The surface this nanobody covers, on a metal-binding protein from a Rhodobacterales bacterium, spans helices, loops and part of a strand, mixing hydrophobic side chains with polar and charged groups.

Target sequence: MNRRKFIFSTILTSFFFGFKTHSKELIPIHVYKDPNCGCCKKWINILNKKGFKATSEDMYSSELVQFKIKNKIPVNMVSCHTARVHEYIIEGHVPPEDIISLIDKKINAVGLAVPEMPYGSPGMGPEEKREAYDVFLVKKDGTTKVFNSYDAKG

Starting nanobody: QVQLQESGGGLVQAGGSLRLSCAASGTDIGSYNMGWYRQAPGKQREWVAGIGILGLTAYADFVKGRFTISRDNAKNTVFLQMNSLKPEDTAVYYCNRLPITPDSSDDPWGKGTQVTVSS

Predicted structure:
Amino acid sequence: MNRRKFIFSTILTSFFFGFKTHSKELIPIHVYKDPNCGCCKKWINILNKKGFKATSEDMYSSELVQFKIKNKIPVNMVSCHTARVHEYIIEGHVPPEDIISLIDKKINAVGLAVPEMPYGSPGMGPEEKREAYDVFLVKKDGTTKVFNSYDAKG
Amino acid sequence: QVQLQESGGGLVQAGGSLRLSCAASGTDIGSYNMGWYRQAPGKQREWVAGIGILGLTAYADFVKGRFTISRDNAKNTVFLQMNSLKPEDTAVYYCNRLPITPDSSDDPWGKGTQVTVSS
């Protein structure tokens, strides 16, 4: 009795503490897209390389539009796909790092948007030739503000 | 480079209808969230209606179901069907990309199309 309590509590705890500072958990994200959206698939692949576990389902355009309305996406923020991650809505080609930042900061908001499909945003062609674009925070009152900015590259 | 050509305006009696067109060149409007705006003499330009790239629509409160925005991406054109017109609808009507930021007014404006509603 005494020898077993001594061995398992002292030695094992000390050695296994180093092991427990290991892997990060993947962030589940679910993507709603039109079946014909090629850039959406590329965005999903980028997410899976950046610490997410992405799943998707197809919605036809009218159904996807109603989903965006229900989730309070303003008309000027609309993009080709919509995703859900934790309590947030992600509209369009949002960089994975900005999604992680939103989650880590626990901001009280609808979510993030990259309106339209800016060239060189994640999944929209080569980043090294991107046009300038902003990531917007979509607030619960329906207004937006700049969350992050990406300058044009040549 | 990008040009917007509004048309379809004119003189109409109250209760009448007009269909405005906005033909674009130098860009593919199918890639953008688009809108209609109007400006009456001595007033600020105001938003009327918007249409998103998947067909999501939104309207200013004063429209009250009288106007319908639509687009034809094959013709690179945005439309505004205006019904039950009132004298207070008298303005120059413009189309443009919906603003993303408060200071994103770099997009060019067309000449607009005059709508005049007589009582």

Residues are numbered sequentially along each chain, not by an antibody scheme, and every replacement is in the binder. All structures and changes in binding are computed rather than measured.

## Design 1

What does G55Q in CDR2 do to the starting nanobody?

Result: It is predicted to destabilize the complex greatly. Gly55 grazes target Val65, while glutamine finds no lasting contact. The loop may need glycine's backbone freedom.

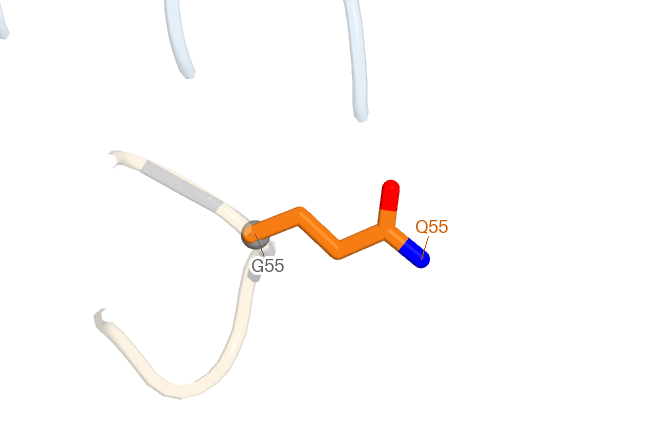
G55Q, with old side chains gray, new ones orange and target residues, where drawn, blue. Throughout, dashed lines are the polar contacts of just the one model drawn; only those that persist from model to model count as bonds in the text.

## Design 2

How do G52D and L56F, both in CDR2, fare?

Result: Strong destabilization is predicted. Originally, Gly52 brushes target Val75, and Leu56 rests against target Val65, Lys68, Ile69, Val75 and Val78. The variant cannot be placed reliably; burying aspartate's charge beside valine may be costly.

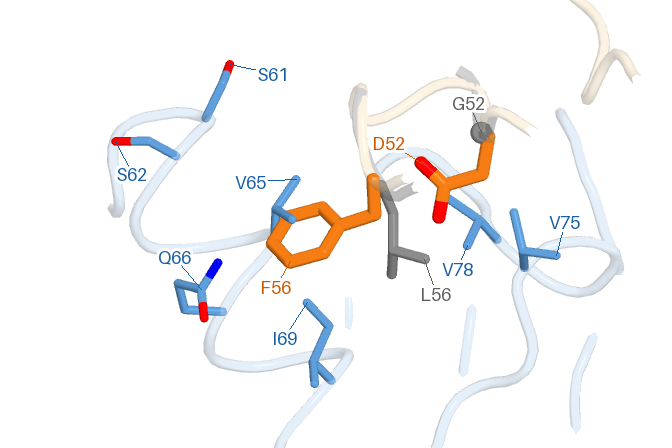
G52D and L56F, overlaid on the earlier pose near target Val65, Ile69 and Val75.

## Design 3

What about L56S in CDR2 with L98Y in CDR3?

Result: The pair is predicted to destabilize the complex severely, leaving its geometry uncertain. Serine offers little of Leu56's hydrophobic surface, and tyrosine may crowd Leu98's spot against target Val75 and Asn76.

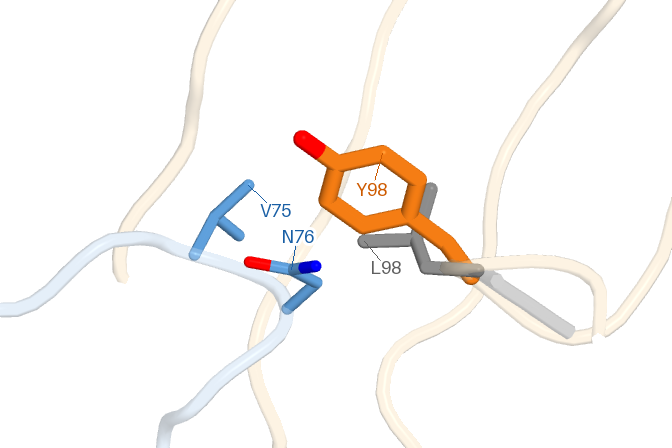
L98Y, overlaid on the earlier pose beside target Val75 and Asn76.

## Design 4

What happens with P99R in CDR3?

Result: It is predicted to stabilize the complex and becomes the current lead. Both residues hydrogen-bond through their backbone to target Asn76, so the contacts do not explain the gain.

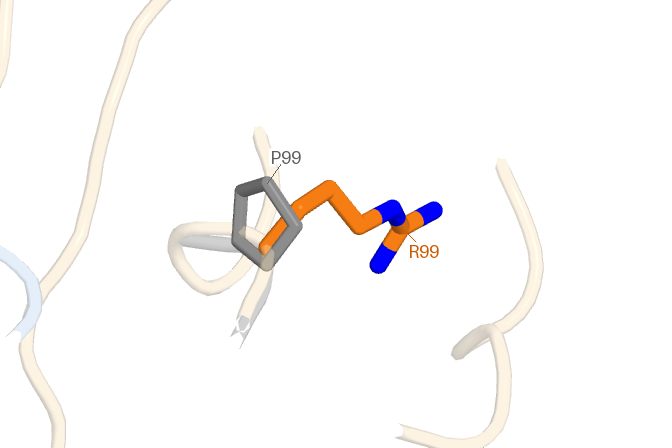
P99R in close-up.

## Design 5

How does the current lead respond to L56F alone?

Result: Destabilization is predicted. Phenylalanine meets the same target residues as leucine, and binder Asn33 gains packing against target Val78. The contacts reveal no cause, though a rigid ring may fit less comfortably.

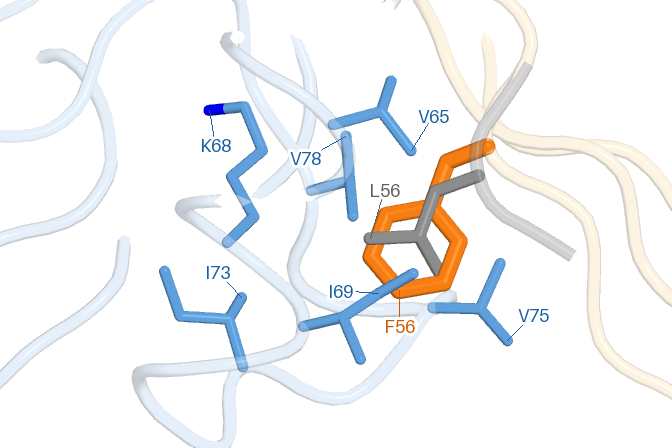
L56F among target Val65, Lys68, Ile69, Val75 and Val78.

## Design 6

What if S31I in CDR1 accompanies L56M?

Result: Together they are predicted to stabilize the complex, and both join the current lead. Ser31 only skims target Glu116 and Met117, whereas isoleucine settles against that methionine. Binder Met56 keeps target Val65, Ile69 and Val75 but loses Lys68 and Val78. Either added hydrophobic contact or methionine's flexibility could be responsible.

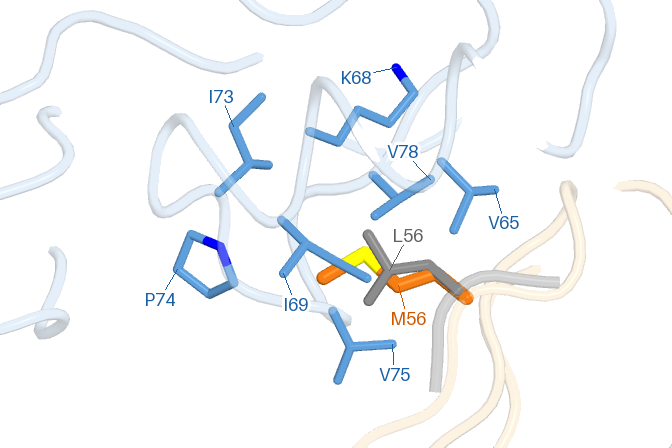
L56M near target Val65, Ile69 and Val75.

## Design 7

What follows from G50S in CDR2 and R99E in CDR3?

Result: A large destabilization is predicted, with no dependable binding arrangement. Gly50 lies just against target Val75, perhaps leaving serine no room. Glutamate reverses the charge of Arg99, whose backbone bonds to target Asn76. Either could matter.

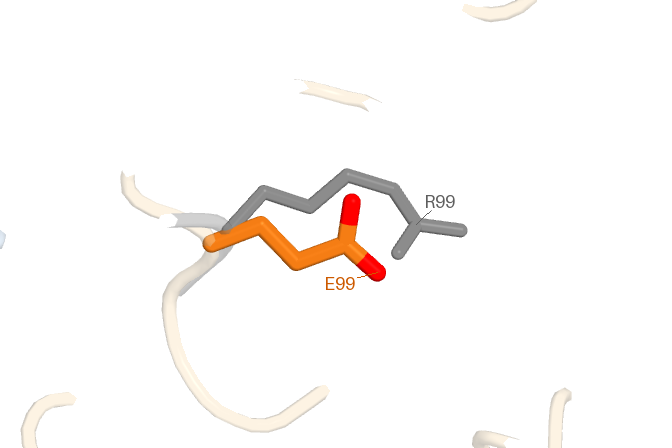
R99E, overlaid on the earlier pose.

## Design 8

How do N33F in CDR1 and L54V in CDR2 affect the complex?

Result: They are predicted to destabilize it sharply, and the new contacts are unclear. Binder Asn33 hydrogen-bonds to the backbone of target Val75 and Val78, which a phenyl ring cannot do. Valine also shortens the side chain that reaches target Leu64.

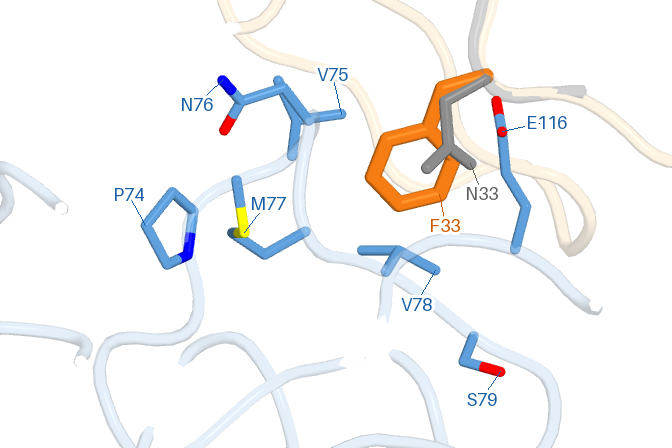
N33F, overlaid on the earlier pose near target Val75, Val78 and Glu116.

## Design 9

What happens when CDR3 takes R99P and I100L?

Result: The complex is predicted to be greatly destabilized and cannot be modelled confidently. Proline undoes an earlier gain beside target Asn76. Leucine branches differently from Ile100, possibly disturbing the fit against target Pro115 and Phe136.

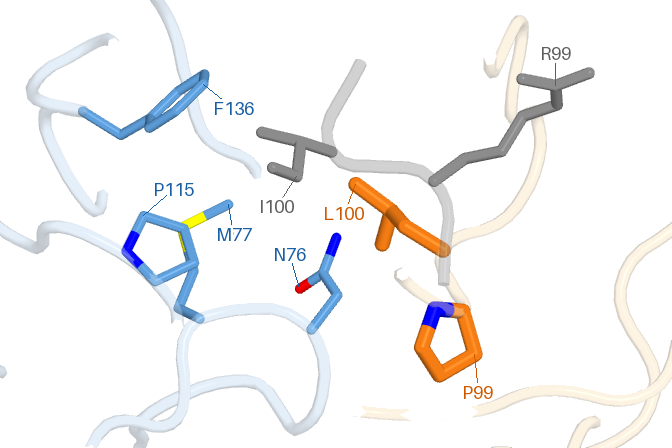
R99P and I100L, overlaid on the earlier pose near target Asn76, Pro115 and Phe136.

## Design 10

What does G30S in CDR1 do?

Result: Predicted stability is essentially unchanged, so the current lead stays. Neither residue touches the target consistently, which probably explains the tolerance.

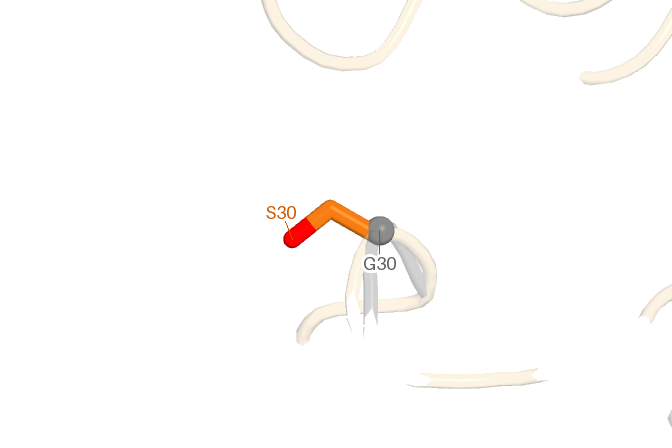
G30S in close-up.

## Design 11

How does L98F in CDR3 fare?

Result: On its own, it is predicted to destabilize the complex strongly. Leu98 sits against target Val75 and Asn76, while the variant has no reliable placement. Together with the earlier tyrosine design, this suggests too little room for an aromatic ring.

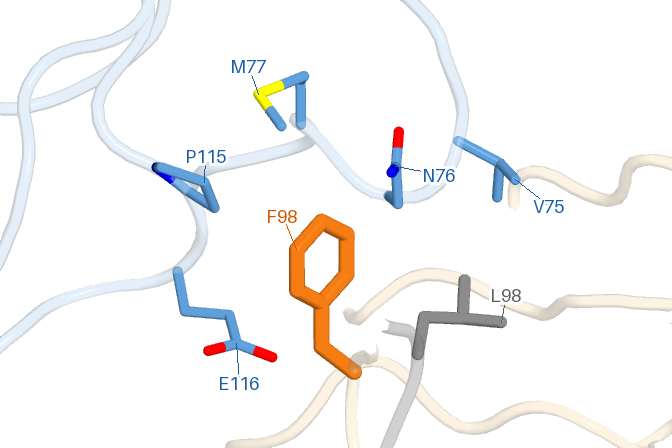
L98F, overlaid on the earlier pose beside target Val75 and Asn76.

## Design 12

What comes of G52A in CDR2 with I100T in CDR3?

Result: Stabilization is predicted, and both enter the current lead. Where Gly52 grazed target Val75, alanine's methyl meets target Val78. Threonine, branched like isoleucine, retains target Pro115 and Phe136 and adds Met77. Binder Met56 also gains target Val78, while binder Asn33 loses its bond to target Val75. Closer packing may explain the gain, but neither replacement is tested alone.

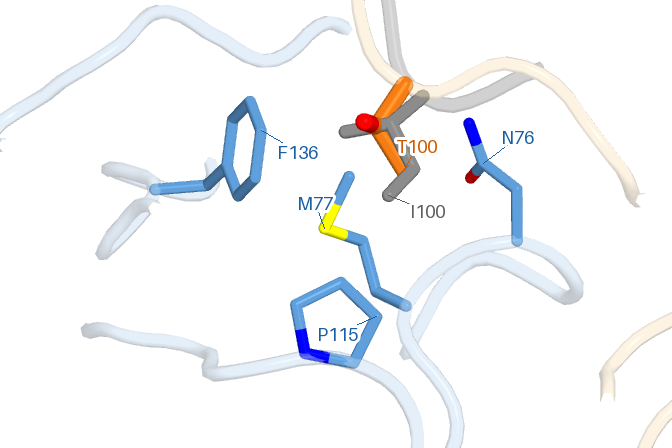
I100T near target Met77, Pro115 and Phe136.

## Design 13

What about Y32K in CDR1 with I53M in CDR2?

Result: The complex is predicted to be about as stable as before, and neither is kept. Lysine, like tyrosine, leans on target Glu116, forming no salt bridge. Methionine keeps target Ser79 and Met117 and adds Val78, Cys80 and Glu116, while binder Ala52 gains target Val75. More contacts need not mean greater predicted stability.

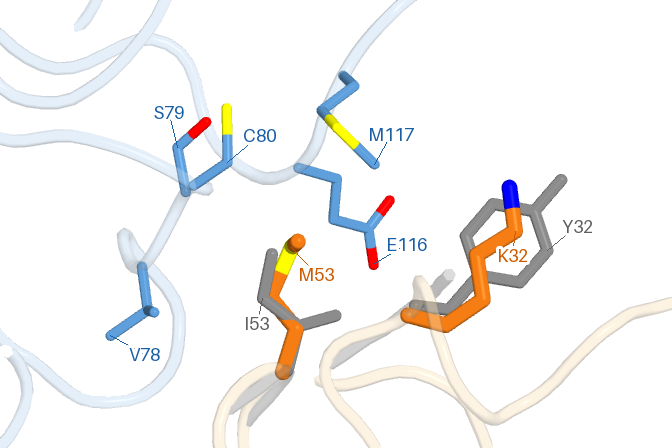
Y32K and I53M near target Ser79, Cys80, Glu116 and Met117.

## Design 14

How do N33I in CDR1 and A52Y in CDR2 perform?

Result: Severe destabilization is predicted, with no trustworthy pose. Isoleucine cannot reproduce Asn33's side-chain hydrogen bond to the backbone of target Val78, and tyrosine probably overfills alanine's space against that same valine.

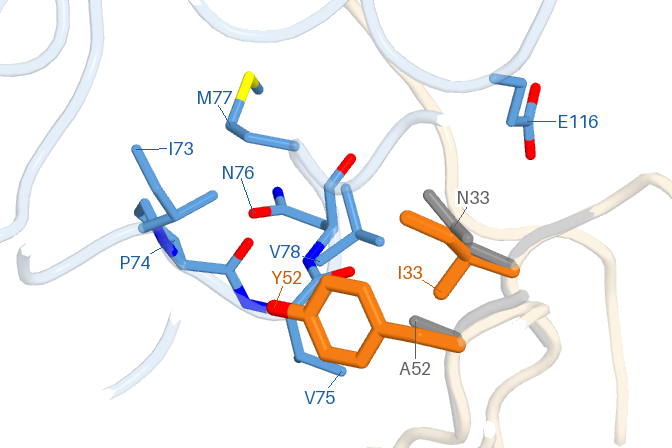
N33I and A52Y, overlaid on the earlier pose near target Val75, Val78 and Glu116.

## Design 15

What if L54F in CDR2 accompanies T100Y in CDR3?

Result: The pair is predicted to destabilize the complex. Phe54 trades target Leu64 for Cys80. Tyr100 keeps threonine's partners and adds a hydrogen bond to target Glu116, but binder Thr101 loses target Phe136. The lost packing may outweigh the new bond.

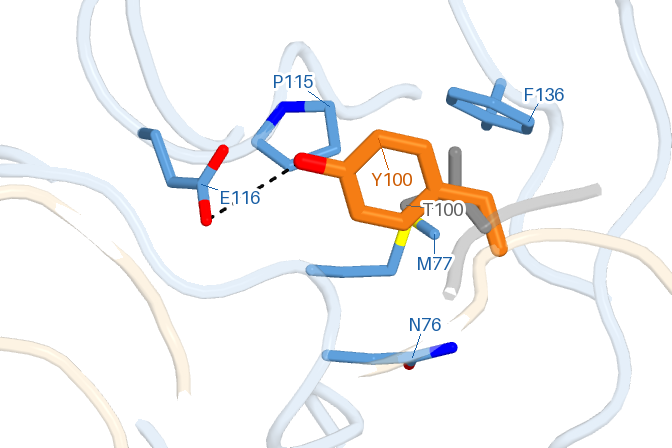
T100Y near target Met77, Pro115, Glu116 and Phe136.

## Design 16

What do Y32H in CDR1 and I51L in CDR2 do?

Result: They leave predicted stability about level and are not carried forward. Histidine keeps tyrosine's contact with target Glu116 and adds a hydrogen bond, which may merely replace one to water. Either residue at binder position 51 only brushes target Val75.

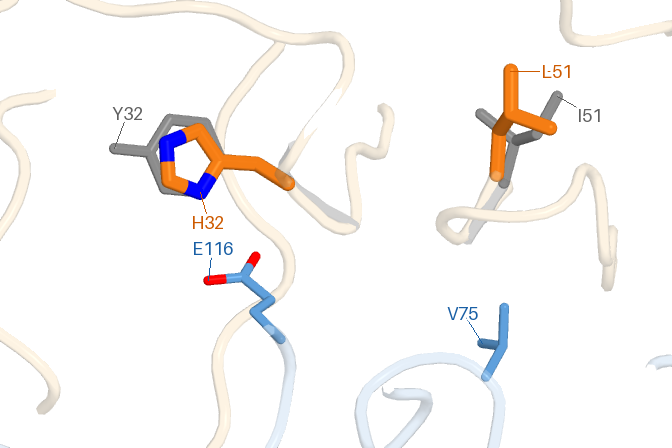
Y32H and I51L with target Val75 and Glu116.

## Design 17

How does the current lead respond to N33K in CDR1 and R97Y in CDR3?

Result: They are predicted to destabilize the complex greatly, leaving the binder's placement unresolved. Tyrosine cannot form Arg97's salt bridge with target Glu116, and lysine is probably too long to mimic Asn33's bond to target Val78.

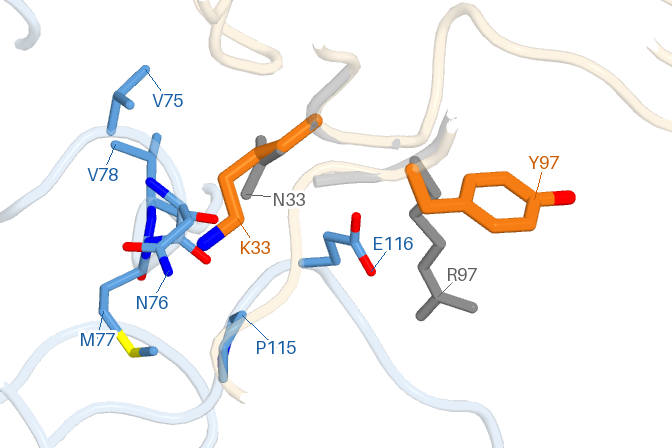
N33K and R97Y, overlaid on the earlier pose near target Val78 and Glu116.

## What this target wants

The best overall is Design 12, carrying S31I, G52A, L56M, P99R and I100T. Its complex is confidently modelled and predicted to be far more stable than the starting one.

Final sequence: QVQLQESGGGLVQAGGSLRLSCAASGTDIGIYNMGWYRQAPGKQREWVAGIAILGMTAYADFVKGRFTISRDNAKNTVFLQMNSLKPEDTAVYYCNRLRTTPDSSDDPWGKGTQVTVSS

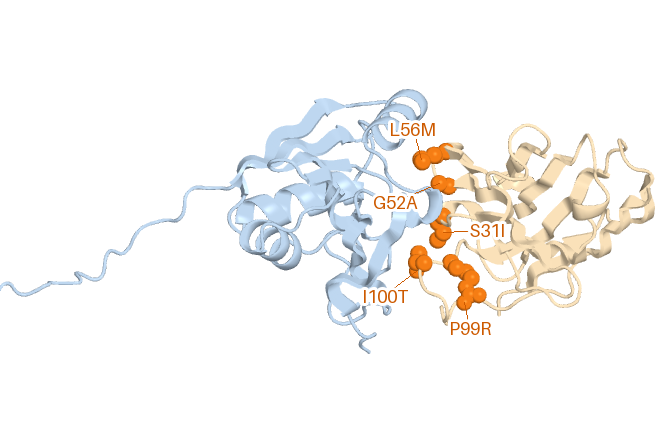
The whole final complex, with the target pale blue, the binder pale orange and replaced side chains as orange spheres.

The predictions favor keeping the binder's polar anchors. Asn33 bonds to the backbone of target Val78 and, through its own backbone, to target Glu116, which also pairs with binder Arg97. Every design replacing either anchor fares much worse, although none does so in isolation. At binder position 99, whose backbone bonds to target Asn76, arginine is preferred to proline.

Around these, the predictions favor well-fitting hydrophobic side chains: Ile31 and Ile53 against target Met117, a small Ala52 against target Val78, Leu54 against target Leu64, a flexible Met56 across target Val65, Ile69 and Val78, and Leu98 against target Val75 and Asn76. Compact threonines at binder positions 100 and 101 cover target Phe136.

Single replacements argue against phenylalanine at binder positions 56 and 98 and glutamine in place of Gly55. Paired replacements suggest, less certainly, keeping Gly50 and avoiding bulk or charge at position 52 and negative charge at position 99.